The target was a bacterial metal-sulfur cluster assembly factor.

Target sequence: MTGIKAAARLIPHPGRRPAEPKEAPVTEPAALDAEAVRTALRGVLDPELGLDIVSLGLVETIESAPGNLSVGLIMTALACPLHGHLAREAEAALRRAAPGGTAVSVRVLDAPAWTPVRMAPEARRRLGW

Starting minibinder sequence: SEYSERERRLNLNQYRSAEERFLEILRDRDLSGRDRRRAREALREIRRAIRLLEKEEISDEDWREVKKIFKDVMSTFIEVEERLEERRRRRQ

Folding the sequences together gives this model.
């Protein structure tokens, strides 16, 4: 939409600022940055371990753009085996944190395999590691 | 019993990855004799967990054992890896 017409708009008329009209409004909600995504996901706890999914190293991908937020989770034998429940809780947490109108998707990924180096150091200490 | 086929596949992937990592560890020249014995024991437990996961029917007791083994194996993995990294740094 911004493309080939730019040259015509570079001859401004009185009372008009060129930059503002060319940046005509984005109607999509602002993208949530990755740290805000992680903050929301820290509210999602594994019910058996009492540790959040970020500290457990379950968050593999964050793809955030205006109007769209997609998160990929990996699971581990260490964490709760009801991965669908954790994915739904993660989705709910992200919907609460994201601007209204944002499409939110959480997927459980089959790869990569989880390893303990993904855990936050303090989470490892709580497990006696 | 209650666990889905997807969870069985996820657990098998985890244990196969752990098996490969412990086989790599066992080839490392900096591995101590004590940690070599620990790595071999962990590998046996990994293989036992894989056999449980490959059963036609996996009981709730089997699932509890699979989770227990994973926790023990990962604890061993962290300790062995930390000591290996420390020995490698001292060699450099």
């Amino acid at each position: 939409m911004t493309g080939i017409k730019a040259a015509a708009r570079l001859i401004p008329h009185p009372g008009r600022r060129p930059a503002e009209p060319k940046e005509a409004p984005v109607t999509e909600p602002a993208a949530l940055d990755a740290e805000a995504v992680r903050t929301a996901l820290r509210g999602v706890l594994d019910p058996e371990l009492g540790l959040d999914i970020v500290s457990l190293g379950l968050v593999e991908t964050i793809e955030s753009a205006p109007g769209n937020l997609s998160v990929g989770l990996i699971m581990t034998a260490l964490a709760c085996p009801l991965h669908g429940h954790l994915a739904r809780e993660a989705e709910a947490a992200l919907r609460r944190a994201a601007p209204g109108g944002t499409a939110v998707s959480v997927r459980v990924l089959d790869a990569p395999a989880w390893t303990p180096v993904r855990m936050a150091p303090e989470a490892r200490r709580r497990l006696g590691w | 019993s209650e666990y889905s086929e997807r969870e069985r596949r996820l657990n098998l992937n985890q244990y196969r990855s752990a098996e490969e990592r412990f086989l790599e560890i066992l080839r490392d020249r900096d591995l101590s004799g004590r940690d070599r014995r620990r790595a071999r024991e962990a590998l046996r437990e990994i293989r036992r967990a894989i056999r449980l996961l490959e059963k036609e029917e996996i009981s709730d007791e089997d699932w509890r054992e699979v989770k227990k083994i994973f926790k023990d194996v990962m604890s061993t993995f962290i300790e062995v890896e930390e000591r290996l990294e420390e020995r490698r740094r001292r060699r450099q």

All structures and effects described here were computed, not measured.

Binding of the target after Q14H was predicted to deteriorate. In helix 1 of the binder, Q14 had rested against target T76 and W114, forming hydrogen bonds with T76 and the W114 backbone. The mutant could not be placed on the target with confidence, so its contacts are unknown. A rigid imidazole ring may have fitted this site less well than an amide.

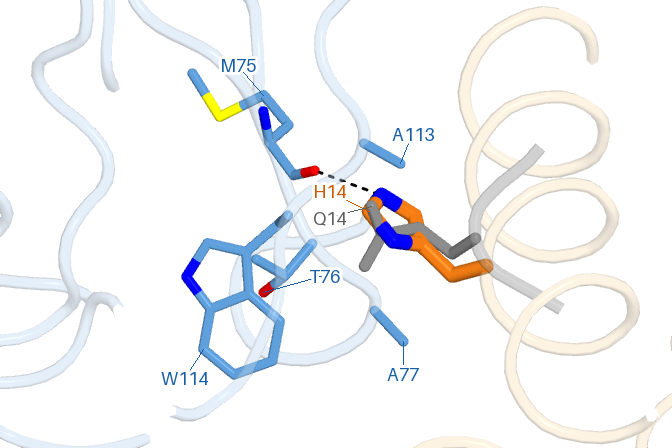
Q14H near target T76 and W114, with the old side chain in gray, the new one in orange and target residues in blue. Throughout, dashed lines are the polar contacts of just the one model drawn; the discussion ignores those that don't recur across predictions.

Against the target, the K67L form was predicted to perform worse than the running best, still the starting design. K67, in binder helix 3, had formed a salt bridge with target E48. Leucine has no charge to offer that carboxylate, and no reliable binding arrangement emerged.

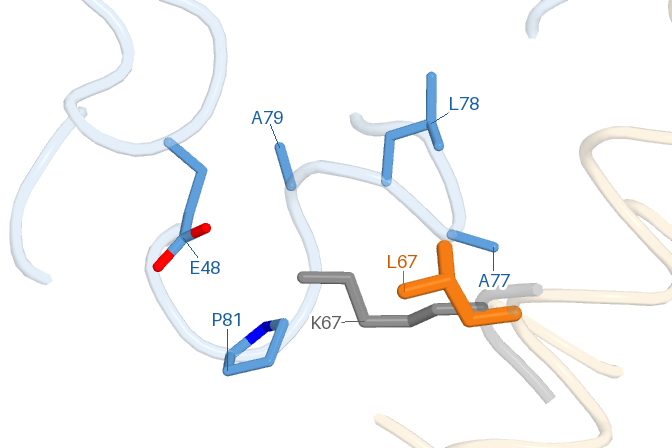
K67L near target E48, L78 and P81.

Predicted affinity after L10V was essentially unchanged. In binder helix 1, leucine had lain against target M75, whereas the shorter valine met target C80. One hydrophobic contact apparently stood in for another, and the mutation was not kept.

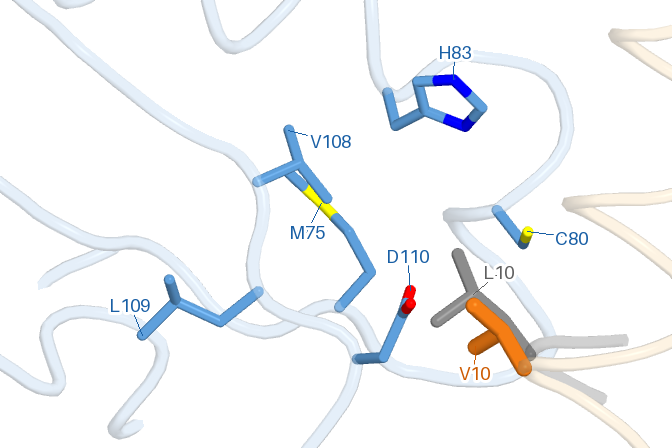
L10V near target M75, C80 and H83.

The K67V variant was predicted to bind less strongly. The short, branched valine could not reproduce the binder's salt bridge to target E48, and the position of the binder became uncertain.

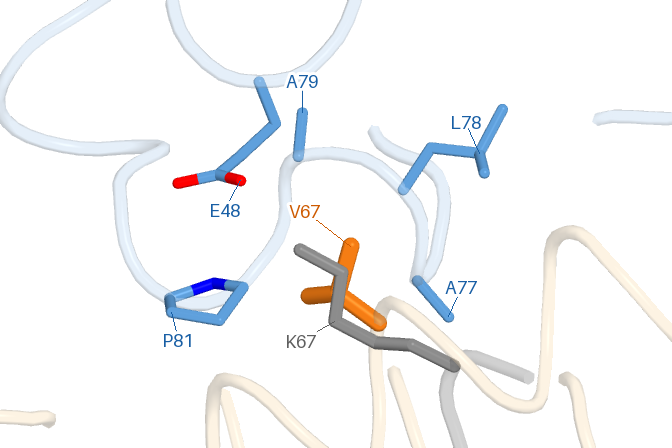
K67V near target E48, L78 and P81.

For K67M, the predicted outcome was a loss of affinity, again without a dependable model of the complex. Methionine approaches lysine in length and flexibility but cannot form a salt bridge with target E48. Together with leucine and valine, it suggested that binder position 67 needed the charged amino group as well as reach.

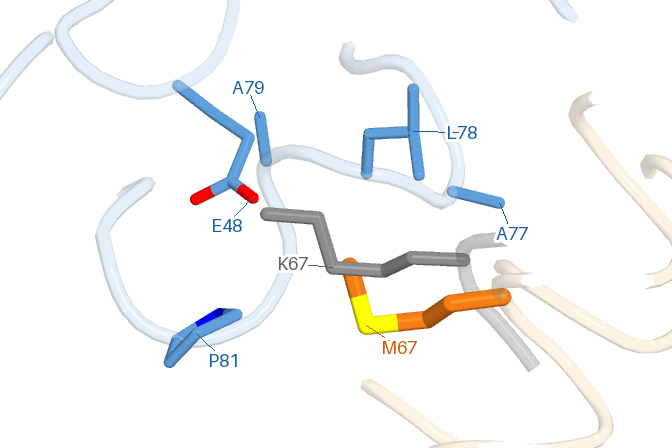
K67M near target E48, L78 and P81.

Modelled binding after E7D+Q14N improved, and this design became the running best. Both mutations shortened a side chain in binder helix 1 by one methylene. E7 had contacted target P81 and H83 and hydrogen-bonded to the H83 backbone. D7 kept both neighbors, added target C80 and hydrogen-bonded to the H83 side chain. N14 only grazed target M75, T76, A77 and W114, while binder K67 gained a hydrogen bond to the target C80 backbone. A closer fit around this loop may explain the gain, but neither mutation was tested alone.

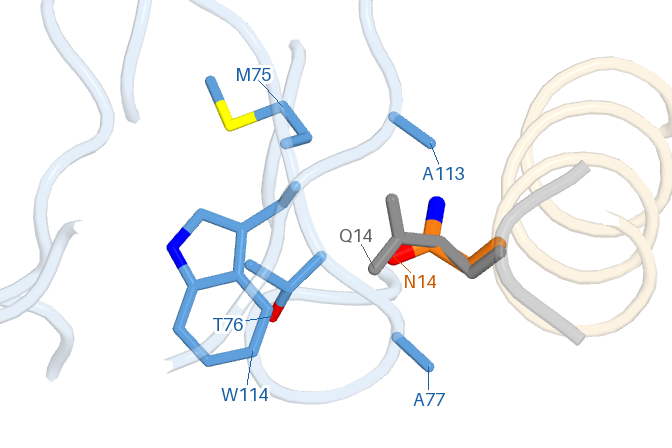
Q14N near target M75, T76, A77 and W114.

The S75P form was predicted to perform better than the running best and replaced it. In binder helix 3, serine and proline alike made only marginal contact with target W129, so the local contacts did not explain the result. Elsewhere, binder N14 gained a hydrogen bond to the target W114 backbone, binder K67 settled against target L78, and binder F70 reached target T76. Proline often bends a helix and may have reseated this one.

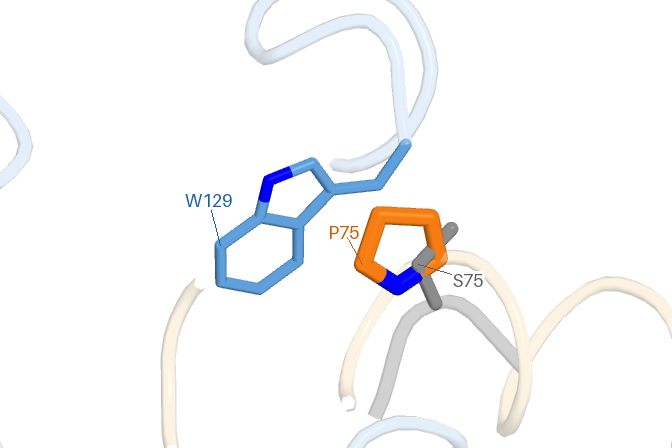
S75P beside target W129.

Computed affinity after E2V+E82Q stayed about the same, and the pair was not retained. In the binder's N-terminal loop, valine contacted target P81 as glutamate had. In helix 3, E82 had formed a salt bridge with target R124, which Q82 merely brushed. That bridge seemed dispensable, unless the valine offset its loss.

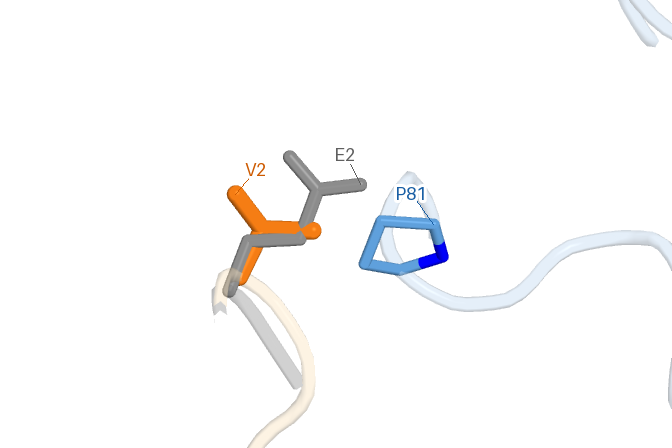
E2V beside target P81.

The I78L variant was expected to bind more strongly and became the running best. In binder helix 3, isoleucine had contacted target P116, R124 and W129, and leucine extended this to target V117. Binder F77 also gained contact with target T115, although binder N14 lost its hydrogen bonds to the backbone of target M75 and W114. Leucine branches farther from the main chain and probably filled this largely nonpolar patch better.

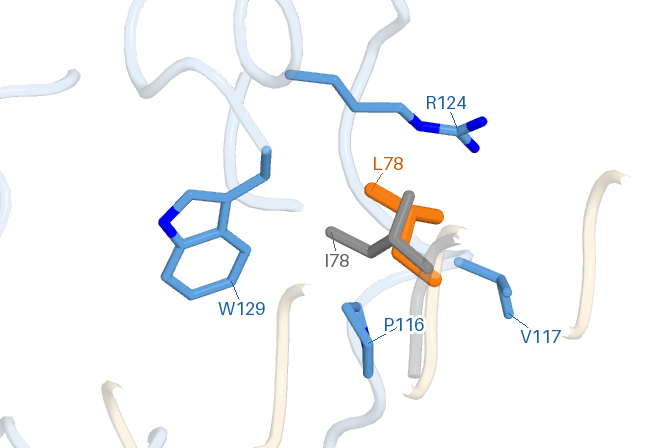
I78L among target P116, V117, R124 and W129.

For Y15W+A18V, the prediction was no appreciable change in affinity, and neither mutation was carried forward. Neither position in binder helix 1 had touched the target consistently. W15 lay against target A77 and hydrogen-bonded to its backbone, and V18 skimmed target T115. Binder L10, N11 and N14 also gained contacts, but binder E2 and Y3 left target P81, and binder D7 left target C80. Gains along the helix may have been cancelled by losses near its start.

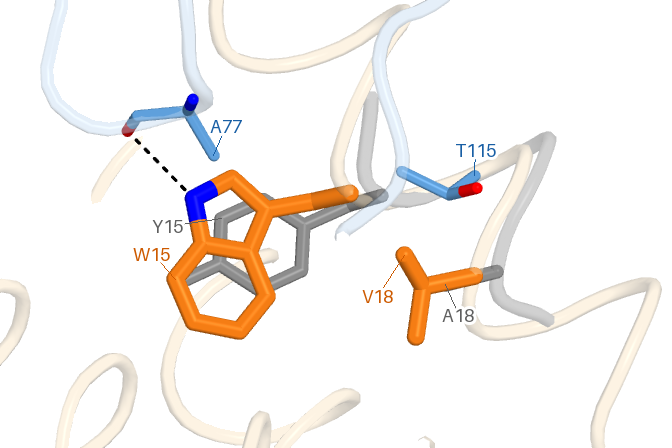
Y15W+A18V near target A77 and T115.

Binding after R9Y+L78I was predicted to deteriorate sharply. In binder helix 1, R9 had no stable target contact, whereas Y9 lay against target D110. Restoring isoleucine at binder position 78 gave up target V117, and binder F77 left target T115. Binder K67 moved against target E48 and lost its hydrogen bonds to the backbone of target L78 and C80. Undoing the favorable leucine probably contributed, but removing a positive charge near target D110 may also have mattered.

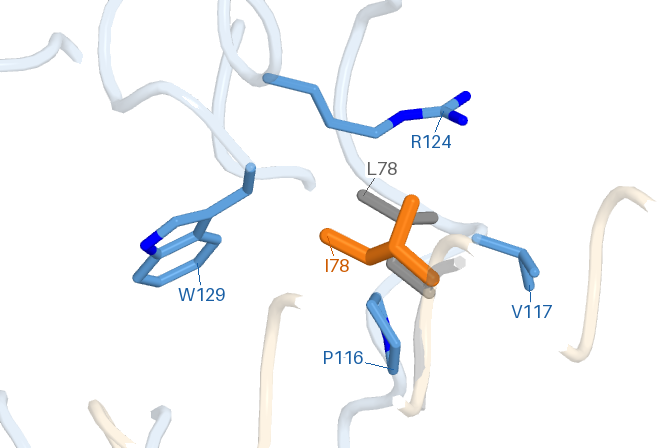
L78I among target P116, V117, R124 and W129.

The L10R+N13D form was predicted to perform far worse than the running best. In binder helix 1, L10 had been nestled against target C80 and H83, and N13 had hydrogen-bonded to the target D110 backbone. No trustworthy complex was obtained for the mutant. Arginine put a charge where nonpolar side chains had served, and aspartate put a negative charge near acidic D110, so either could have been responsible.

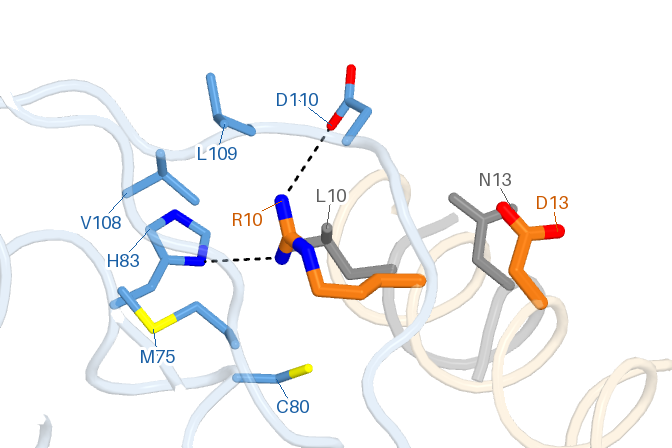
L10R+N13D near target C80, H83 and D110.

Predicted affinity after R6S+L10A was greatly reduced. R6, in binder helix 1, had formed a salt bridge with target D110 and had lain along target V108, hydrogen-bonding to its backbone. Serine managed only a glancing contact with target H83, and A10 no longer reached target C80 or H83. Binder D7, K67 and F70 also lost contacts. Shortening both side chains probably loosened the hold of helix 1, although their separate shares were unresolved.

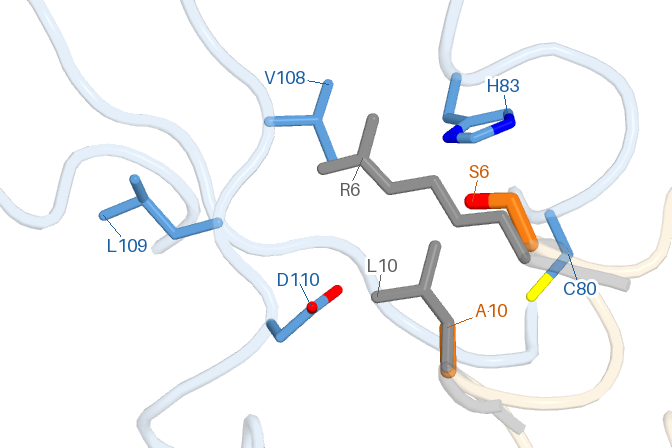
R6S+L10A near target C80, H83, V108 and D110.

The L78G variant was computed to bind less strongly. Binder L78 had spanned target P116, V117, R124 and W129, whereas glycine scarcely reached P116. Removing the side chain presumably left this patch uncovered and may also have weakened helix 3.

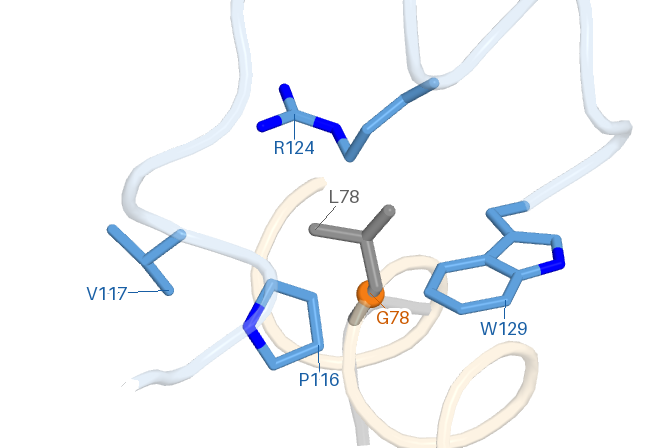
L78G among target P116, V117, R124 and W129.

For E82K, the predicted outcome was a loss of affinity. The salt bridge from binder helix 3 to target R124 disappeared, and lysine found no lasting partner. Because neutral glutamine had been tolerated here alongside E2V, repulsion from the arginine may have mattered more than the missing bridge.

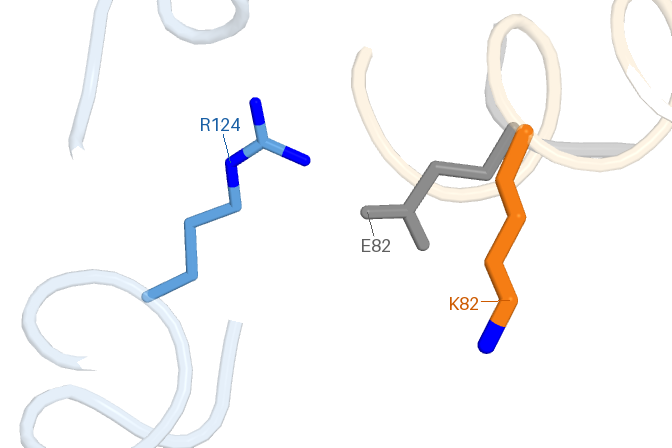
E82K beside target R124.

Modelled binding after R9T+L78Q deteriorated markedly. Neither arginine nor threonine at binder position 9 held a target contact. Binder Q78 kept target P116 and R124 but lost V117 and W129, as might be expected of a polar amide on a nonpolar surface. Binder L10 also left target C80, and binder K67 lost its hydrogen bond to the target L78 backbone. Both designs that replaced R9 fared worse than L78G alone, hinting at a role for this arginine that its contacts did not reveal.

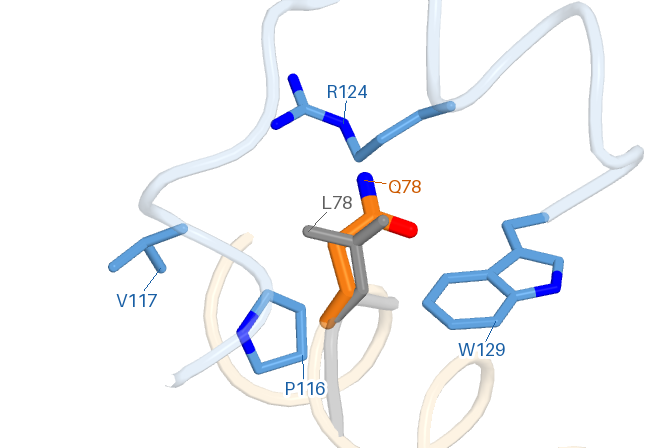
L78Q among target P116, V117, R124 and W129.

The F70H form was predicted to perform much worse than the running best. In binder helix 3, F70 had been wedged among target T76, A77, L78 and W114, and histidine kept all but T76. Binder N14 regained backbone hydrogen bonds, but binder K67 lost its bond to the target L78 backbone, and binder K71 lost its salt bridge with target E48. The smaller, more polar ring probably suited this hydrophobic site poorly.

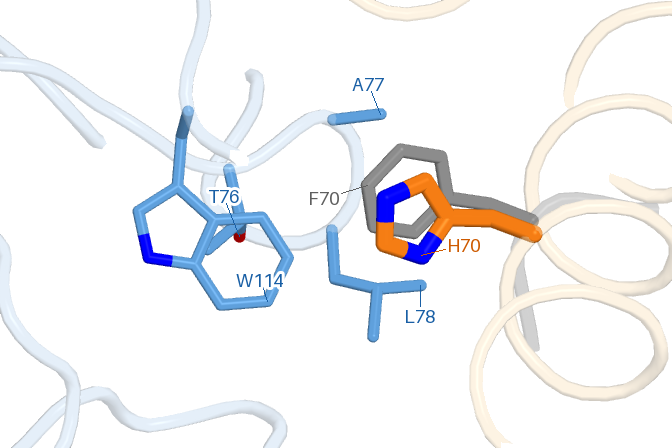
F70H among target T76, A77, L78 and W114.

The best design overall carried E7D+Q14N+S75P+I78L. It had a confidently modelled interface and was predicted to bind far better than the starting design.

Final sequence: SEYSERDRRLNLNNYRSAEERFLEILRDRDLSGRDRRRAREALREIRRAIRLLEKEEISDEDWREVKKIFKDVMPTFLEVEERLEERRRRRQ

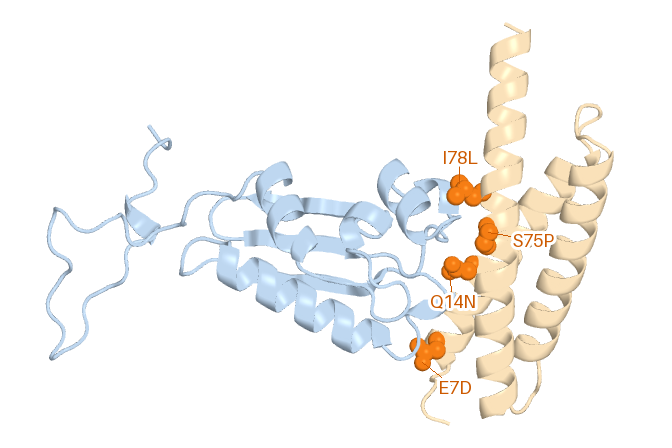
The final complex, with the target in pale blue, the binder in pale orange and side chains that differ from the start as orange spheres.

The predictions favored a binder whose helix 3 covered the target's nonpolar surface, with phenylalanine at position 70 against target A77, L78 and W114, and leucine at 78 against target P116, V117 and W129. Binder M74 and F77 lined the same surface but were not varied, and proline at 75 appeared to help indirectly. Lysine was preferred at binder position 67, where it first paired with target E48 and finally bonded to the backbone of target L78 and C80.

In helix 1, the predictions favored D7 together with N14, a medium-sized hydrophobic residue at position 10 near target C80 and H83, and retention of R6, R9 and N13 near target D110, although these last three were changed only in pairs with other mutations. They disfavored histidine at binder positions 14 and 70, nonpolar replacements at 67, glycine or probably a polar residue at 78, and a positive charge at 82 facing target R124.